A phenylalanine on one strand of the target, a carboxypeptidase regulatory-like domain-containing protein from Chloroflexota, offered an aromatic face to the antibody Fv described here, with acidic loops nearby. All structures and binding effects below were predicted by computation, and none was measured.

Target sequence: MAELDLRIRTASLGGFVSDAESELPIVGAKIDIVAGPEEFELKRRIKRQGVSEWEWKHRKERIDRTQSRKDGSYYFANLPPGQYHLRCVAQKREFHYEVAEAEGVIVSPIPEDIAPMTNFVLTPVKPE

Starting Fv: VH: QVQLQESGPGLVAPSQSLSITCTVSGFSLTKRNVNWVRQPPGKGLEWLGMITHEGSTEYNSALKSRLSISKDNSKSQVFLKMNSLHTDDTARYYCARKEQVFFYYWGQGTTVTVSS VL: DIVLTQSPASLSASVGETVTITCRASGNVGYLLAWYQQKQGKSPQLLVYYAFMLADGVPSRFSGSGSGTQYSLKINSLQPDDFGSYYCQHTEGEITFGGGTKLEIK

Predicted starting complex, target first:
Amino acid sequence: MAELDLRIRTASLGGFVSDAESELPIVGAKIDIVAGPEEFELKRRIKRQGVSEWEWKHRKERIDRTQSRKDGSYYFANLPPGQYHLRCVAQKREFHYEVAEAEGVIVSPIPEDIAPMTNFVLTPVKPE
Amino acid sequence: QVQLQESGPGLVAPSQSLSITCTVSGFSLTKRNVNWVRQPPGKGLEWLGMITHEGSTEYNSALKSRLSISKDNSKSQVFLKMNSLHTDDTARYYCARKEQVFFYYWGQGTTVTVSS
Amino acid sequence: DIVLTQSPASLSASVGETVTITCRASGNVGYLLAWYQQKQGKSPQLLVYYAFMLADGVPSRFSGSGSGTQYSLKINSLQPDDFGSYYCQHTEGEITFGGGTKLEIK
Repeated sequence: MAELDLRIRTASLGGFVSDAESELPIVGAKIDIVAGPEEFELKRRIKRQGVSEWEWKHRKERIDRTQSRKDGSYYFANLPPGQYHLRCVAQKREFHYEVAEAEGVIVSPIPEDIAPMTNFVLTPVKPE
Repeated sequence: QVQLQESGPGLVAPSQSLSITCTVSGFSLTKRNVNWVRQPPGKGLEWLGMITHEGSTEYNSALKSRLSISKDNSKSQVFLKMNSLHTDDTARYYCARKEQVFFYYWGQGTTVTVSS
Repeated sequence: DIVLTQSPASLSASVGETVTITCRASGNVGYLLAWYQQKQGKSPQLLVYYAFMLADGVPSRFSGSGSGTQYSLKINSLQPDDFGSYYCQHTEGEITFGGGTKLEIK
């Protein structure tokens, strides 16, 4: 409904993930924030303080990670304004995808601005 | 520029077979999938099936027993064959290619009339 | 299988008006819905993808919205070139199209 439009459009950023060859949406792709503005980096550092590498890797709620849904959509909420670097990875049982990155992704300081749409079209890497 | 163009027989008798050729340019059939869609006169669009860049096929389940899609990568051609024609198979037949998940590129279509 | 029901089946409007066309899905299709425009005698052309993303070259007076089972295409400030037929389309599993909406000049 209109509520779902609001989640993506009013999120800090979002987009869609699809397979370059099958041309189907990719569910369960991981989208990570590799880097962000100083305010975001501080928030991440605080959240990570006192957490082992294993605990961080397996944490259910992370401000720097999301997954694509059944329709390929993904989003991040509550990001500080600034410039972000995103990384998208996905793996299937018999193959993986080339890692994709998006740099220079802008989150506007203006609250009414529509979230930037950053789409990932992933190339499968299949075994011979 | 990506282009697709259909050519077909025009008029075909019932119970016979239909063969349509889609000739593509601006992309390689070894890298992109091609889909078939038809439109009966004055009616909506119906997906028929597709052939993948690797050569695998998928078909509309209601029509699967009568459809065959194949291709020749070196000639940049995709072929649609439909057997046991009925008059309700009269339609404009399109080949189409997706960009991401949706049909961005369409051929002009070719009309096939099934009539005695 | 997902069935897409468009309404209205036909619509008359004048240049400059704003119109809304709806598409109802029999099950949740998320953002996997597109809108196509088809002018008489021509092939369909992609207008909106992922329910709200405008295809390249589509004017901003077009907008798509909705998710789940209810979707709309809105055309602000109709232009002469906007008259024709409009189809929604779901693309997961077997691909299905709506029955269409014919938009005619009043």

Numbering runs sequentially along each chain, and residues not marked heavy or light belong to the target. That phenylalanine, F16, began against light Y31, Y50 and F52, while the heavy chain faced the loop carrying E21 and E23.

The first candidate, heavy K98R with light Y50M, was predicted to bind much more weakly than the starting Fv. Heavy K98 had rested against E23 and light Y50 against F16. Arginine keeps the charge but has a broader tip, and methionine gives up the ring. No reliable complex emerged to show which mattered.

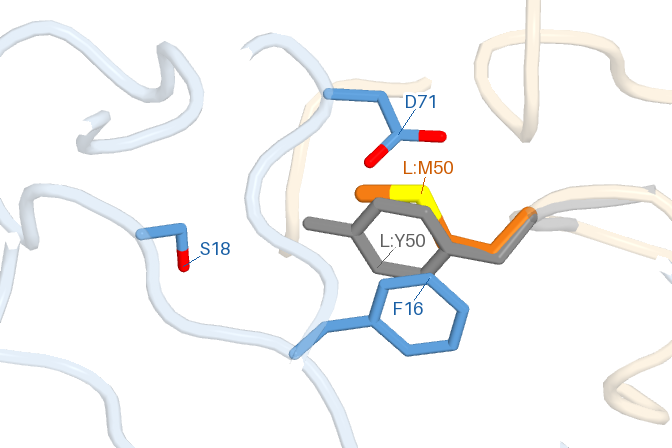
Light Y50M near F16, S18 and D71, with the old side chain gray, the new one orange and target residues blue. Each close-up shows one of several predicted models, with close polar atoms joined by dashes; only those that persist from model to model count as bonds in the text.

With heavy Q100E/V101I and light T91N, predicted affinity rose. Heavy E100 kept the glutamine's contact with V121 and added a hydrogen bond to N119, whose amide can donate to a carboxylate. Heavy V101 had only grazed the target, whereas the longer isoleucine packed against E23 and L24. Light residue 91 made no lasting contact either way, although neighbouring light E92 gained a salt bridge to K70. The credit could not be divided, and all three substitutions entered the parent sequence.

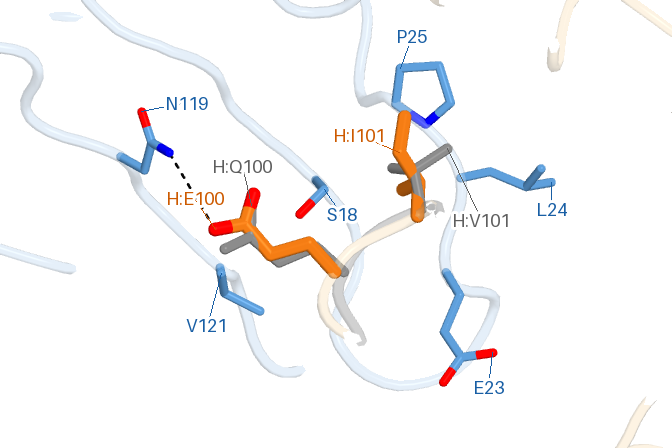
Heavy Q100E/V101I beside E23, L24, N119 and V121.

Heavy K98R with light G30S/Y50F underperformed this parent badly in silico, and its binding mode was left uncertain. Light G30 had merely brushed D71, but serine restricts a loop backbone more than glycine does. Phenylalanine at light 50 retained a ring for F16 and lacked only the hydroxyl. Any of the three changes could have been responsible.

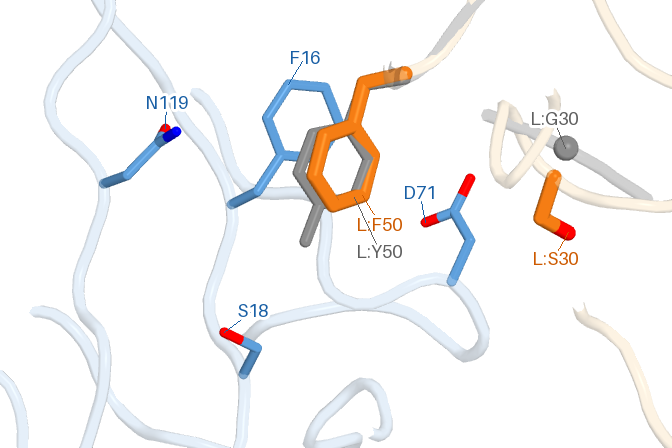
Light Y50F/G30S near F16 and D71, overlaid on the earlier design's pose.

Predicted affinity fell sharply for heavy E100Y with light L32F. Tyrosine replaced the carboxylate that had bonded to N119 beside V121, and phenylalanine replaced a leucine lying against P25 and D71. The rings may have crowded these spots, though there was no trustworthy structure to check.

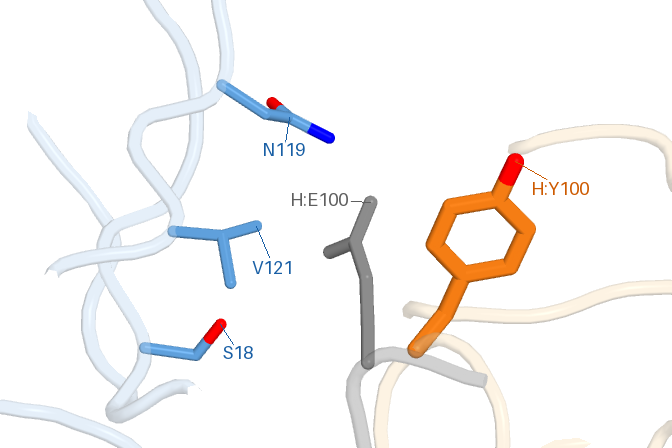
Heavy E100Y near N119 and V121, placed on the earlier design's pose.

Heavy N33S with light Y31F/F52A was predicted to bind far more weakly, with no dependable placement. In the parent, heavy N33 hydrogen-bonded to E23 and the E21 backbone, a span serine may be too short to cover. Light Y31 bonded to the backbone of R7 and I8, presumably through the hydroxyl that phenylalanine lacks. Light F52 covered L6, I8, R9, F16 and M117, much more surface than alanine could reach.

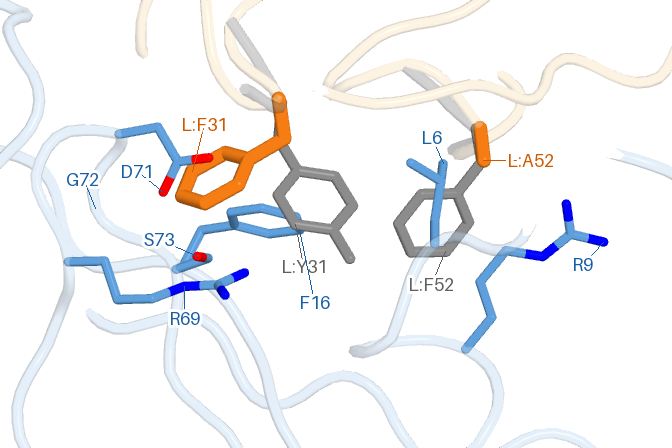
Light Y31F/F52A among L6, R9, F16, D71 and S73, superposed on the earlier design's pose.

Light L32K/Y50L/E92D underperformed by a wide margin in silico. Lysine put a charge where leucine had met P25 and D71, the new leucine at light 50 offered F16 no ring, and aspartate shortened the acid paired with K70. The complex was too uncertain to separate these effects.

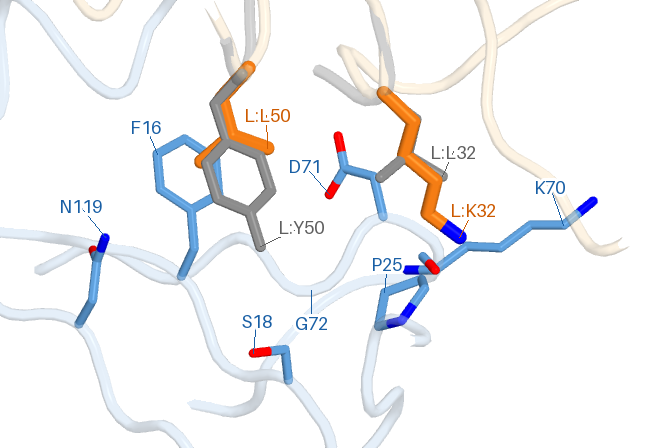
Light Y50L/L32K near F16, P25 and D71, shown on the earlier design's pose.

For light Y31H/Y50F, predicted affinity dropped steeply. Both tyrosines had touched F16, and light Y31 also reached L6, I8, D71 and S73. The replacements were still aromatic, so a ring at each position was apparently not enough, but the model gave no firm view of the new contacts.

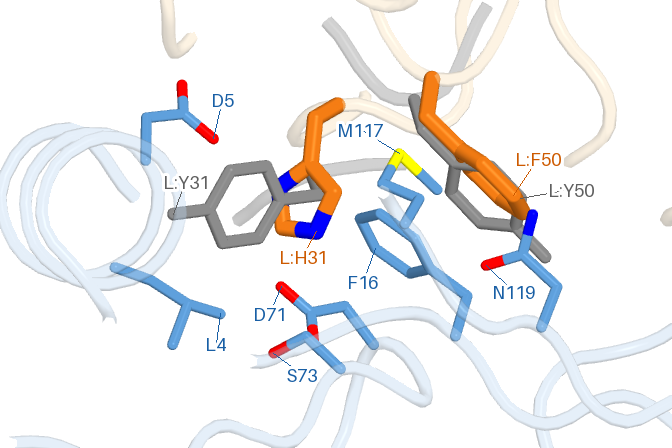
Light Y31H/Y50F with D5, F16, D71 and S73.

Heavy N33K with light Y50R was expected to bind much more weakly and yielded no credible complex. Positive charge might seem suited to an acidic site. However, lysine cannot reproduce the compact donor and acceptor that heavy N33 presented to E21 and E23, and arginine placed a charge against the nonpolar F16.

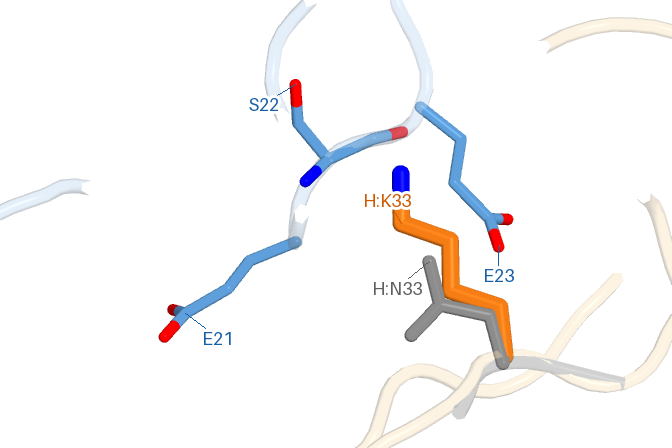
Heavy N33K by E21, S22 and E23, laid over the earlier design's pose.

Heavy E54D with light E92D outperformed the parent in silico. Heavy E54 had formed a salt bridge with K126 but also sat close to the like charge of E21, and the shorter aspartate withdrew from both. Light D92 lost the bridge to K70 and only skimmed L24. Relief of repulsion may have helped, although the contacts did not clearly explain the gain. Both substitutions were carried forward into the parent sequence.

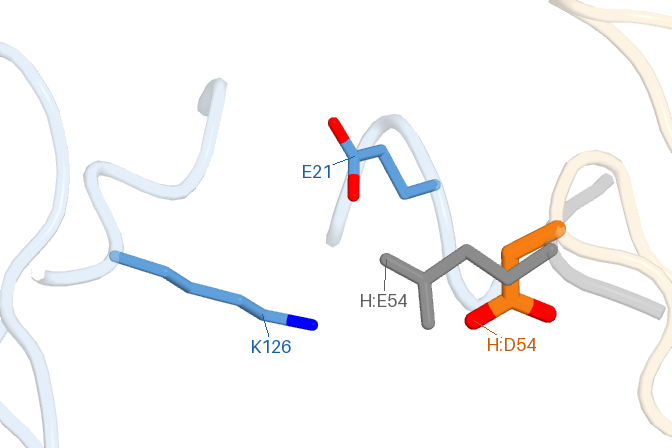
Heavy E54D with E21 and K126.

Heavy E99K/F103L left predicted affinity essentially unchanged and was not kept. Neither position held a steady contact before or after, which probably explains the tolerance of a charge reversal and a lost ring. Hydrogen bonds appeared elsewhere, including one from heavy K98 to the E23 backbone, without evident benefit.

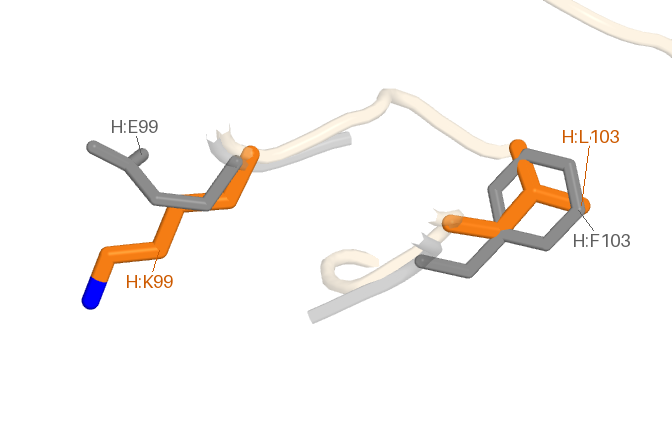
Heavy E99K/F103L, with no target residue near enough to draw.

Heavy H53K/I101F was predicted to bind far more weakly. Heavy K53 still lay against E21 but lacked the histidine's hydrogen bond to it. Heavy F101 extended the isoleucine's packing on E23 and L24 to S18 and P25, and heavy K98 gained a salt bridge to E23. Meanwhile heavy D54 came close to E21, light F52 lost F16 and M117, and light G64 lost its backbone bond to R9. The substitutions may have shifted the whole Fv at the light chain's expense.

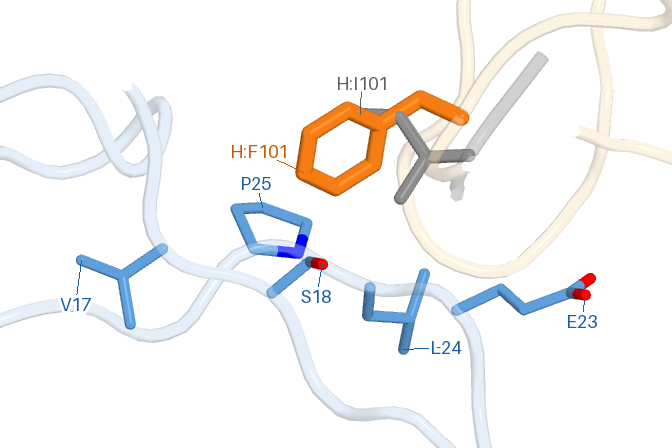
Heavy I101F among S18, E23, L24 and P25.

Heavy D54E with light Y31H performed about the same as the parent in silico and was not adopted. The restored glutamate regained both the K126 bridge and the proximity to E21. Light H31 kept contact with D5, I8, F16 and D71, and exchanged the tyrosine's bonds to the backbone of D5, R7 and I8 for an additional bond to D71. Unless the two effects cancelled, neither mattered much, which weakened the case for heavy E54D as the source of the earlier gain.

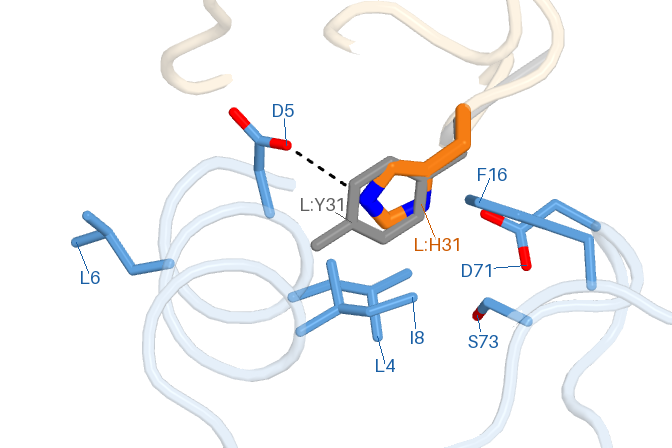
Light Y31H beside D5, I8, F16 and D71.

Predicted affinity fell heavily with light Y31I/Y50L, and no convincing arrangement was found. Both tyrosines against F16 became branched aliphatic residues, which remain hydrophobic but offer neither a flat face nor a side-chain hydrogen bond. The interface may have needed those features at either position or both.

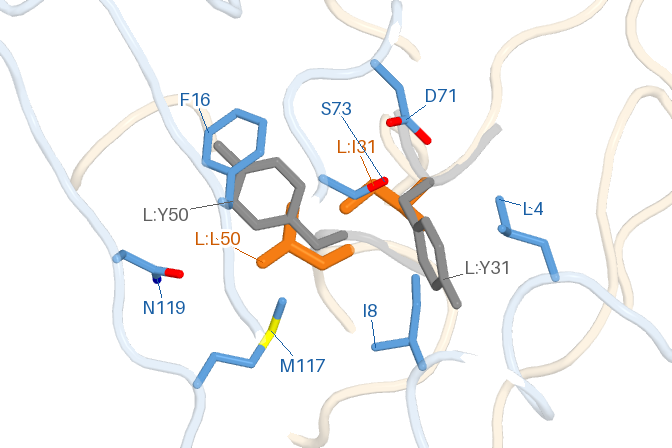
Light Y31I/Y50L near I8, F16, D71 and S73.

Heavy E58D with light V29I/Y31H made no appreciable difference to predicted binding, so the parent stayed. Heavy residue 58 had no persistent contact in either form, and light I29 lost the valine's marginal touch on D71. Light H31 no longer packed on L6, I8 or S73, but it stayed against F16 and hydrogen-bonded to D5 and D71. Histidine had now been tolerated twice with light Y50 intact, suggesting that light Y50F was the costly half of the earlier Y31H/Y50F pair, although the parent differed then.

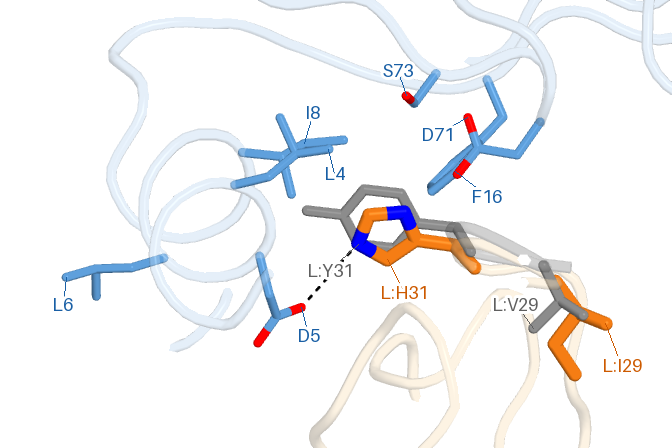
Light Y31H/V29I with D5, I8, F16 and D71.

The best design overall carried heavy E54D/Q100E/V101I and light T91N/E92D. It was predicted to bind much more tightly than the starting Fv, with a confidently modelled interface.

Final Fv: VH: QVQLQESGPGLVAPSQSLSITCTVSGFSLTKRNVNWVRQPPGKGLEWLGMITHDGSTEYNSALKSRLSISKDNSKSQVFLKMNSLHTDDTARYYCARKEEIFFYYWGQGTTVTVSS VL: DIVLTQSPASLSASVGETVTITCRASGNVGYLLAWYQQKQGKSPQLLVYYAFMLADGVPSRFSGSGSGTQYSLKINSLQPDDFGSYYCQHNDGEITFGGGTKLEIK

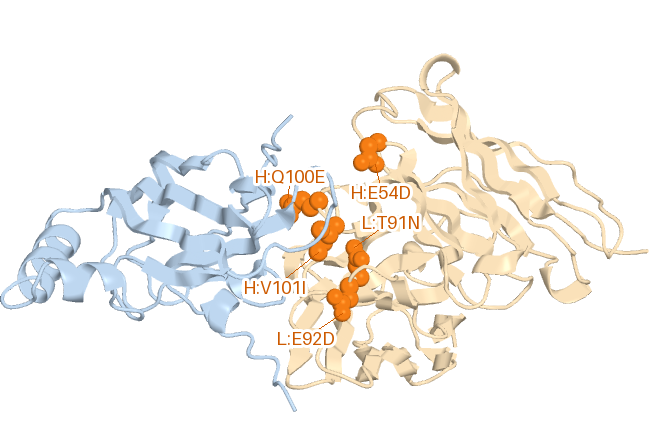
The final complex, with the target pale blue, the Fv pale orange and the side chains that differ from the start as orange spheres.

The predictions favor an aromatic cluster around F16. At light 31 they favor a ring that can hydrogen-bond, either tyrosine or histidine. At light 50 they favor tyrosine, since every candidate that replaced it fared far worse, though always alongside other substitutions. Light F52 and M53 extend the cover to M117, and light L32 supplies a modest nonpolar contact with P25 and D71.

Along the acidic loop, the models prefer hydrogen-bonding heavy N33 and H53, lysine at heavy 98 and a medium-sized isoleucine at heavy 101, with heavy E100 reaching N119 nearby. Aspartates at heavy 54 and light 92 were favored as a pair, and the salt bridges they gave up appeared dispensable. With the caution that no substitution was tested alone, the predictions argue against stripping rings from around F16, adding bulky rings at heavy 100, heavy 101 or light 32, and introducing positive charges at contact positions simply because the site is acidic.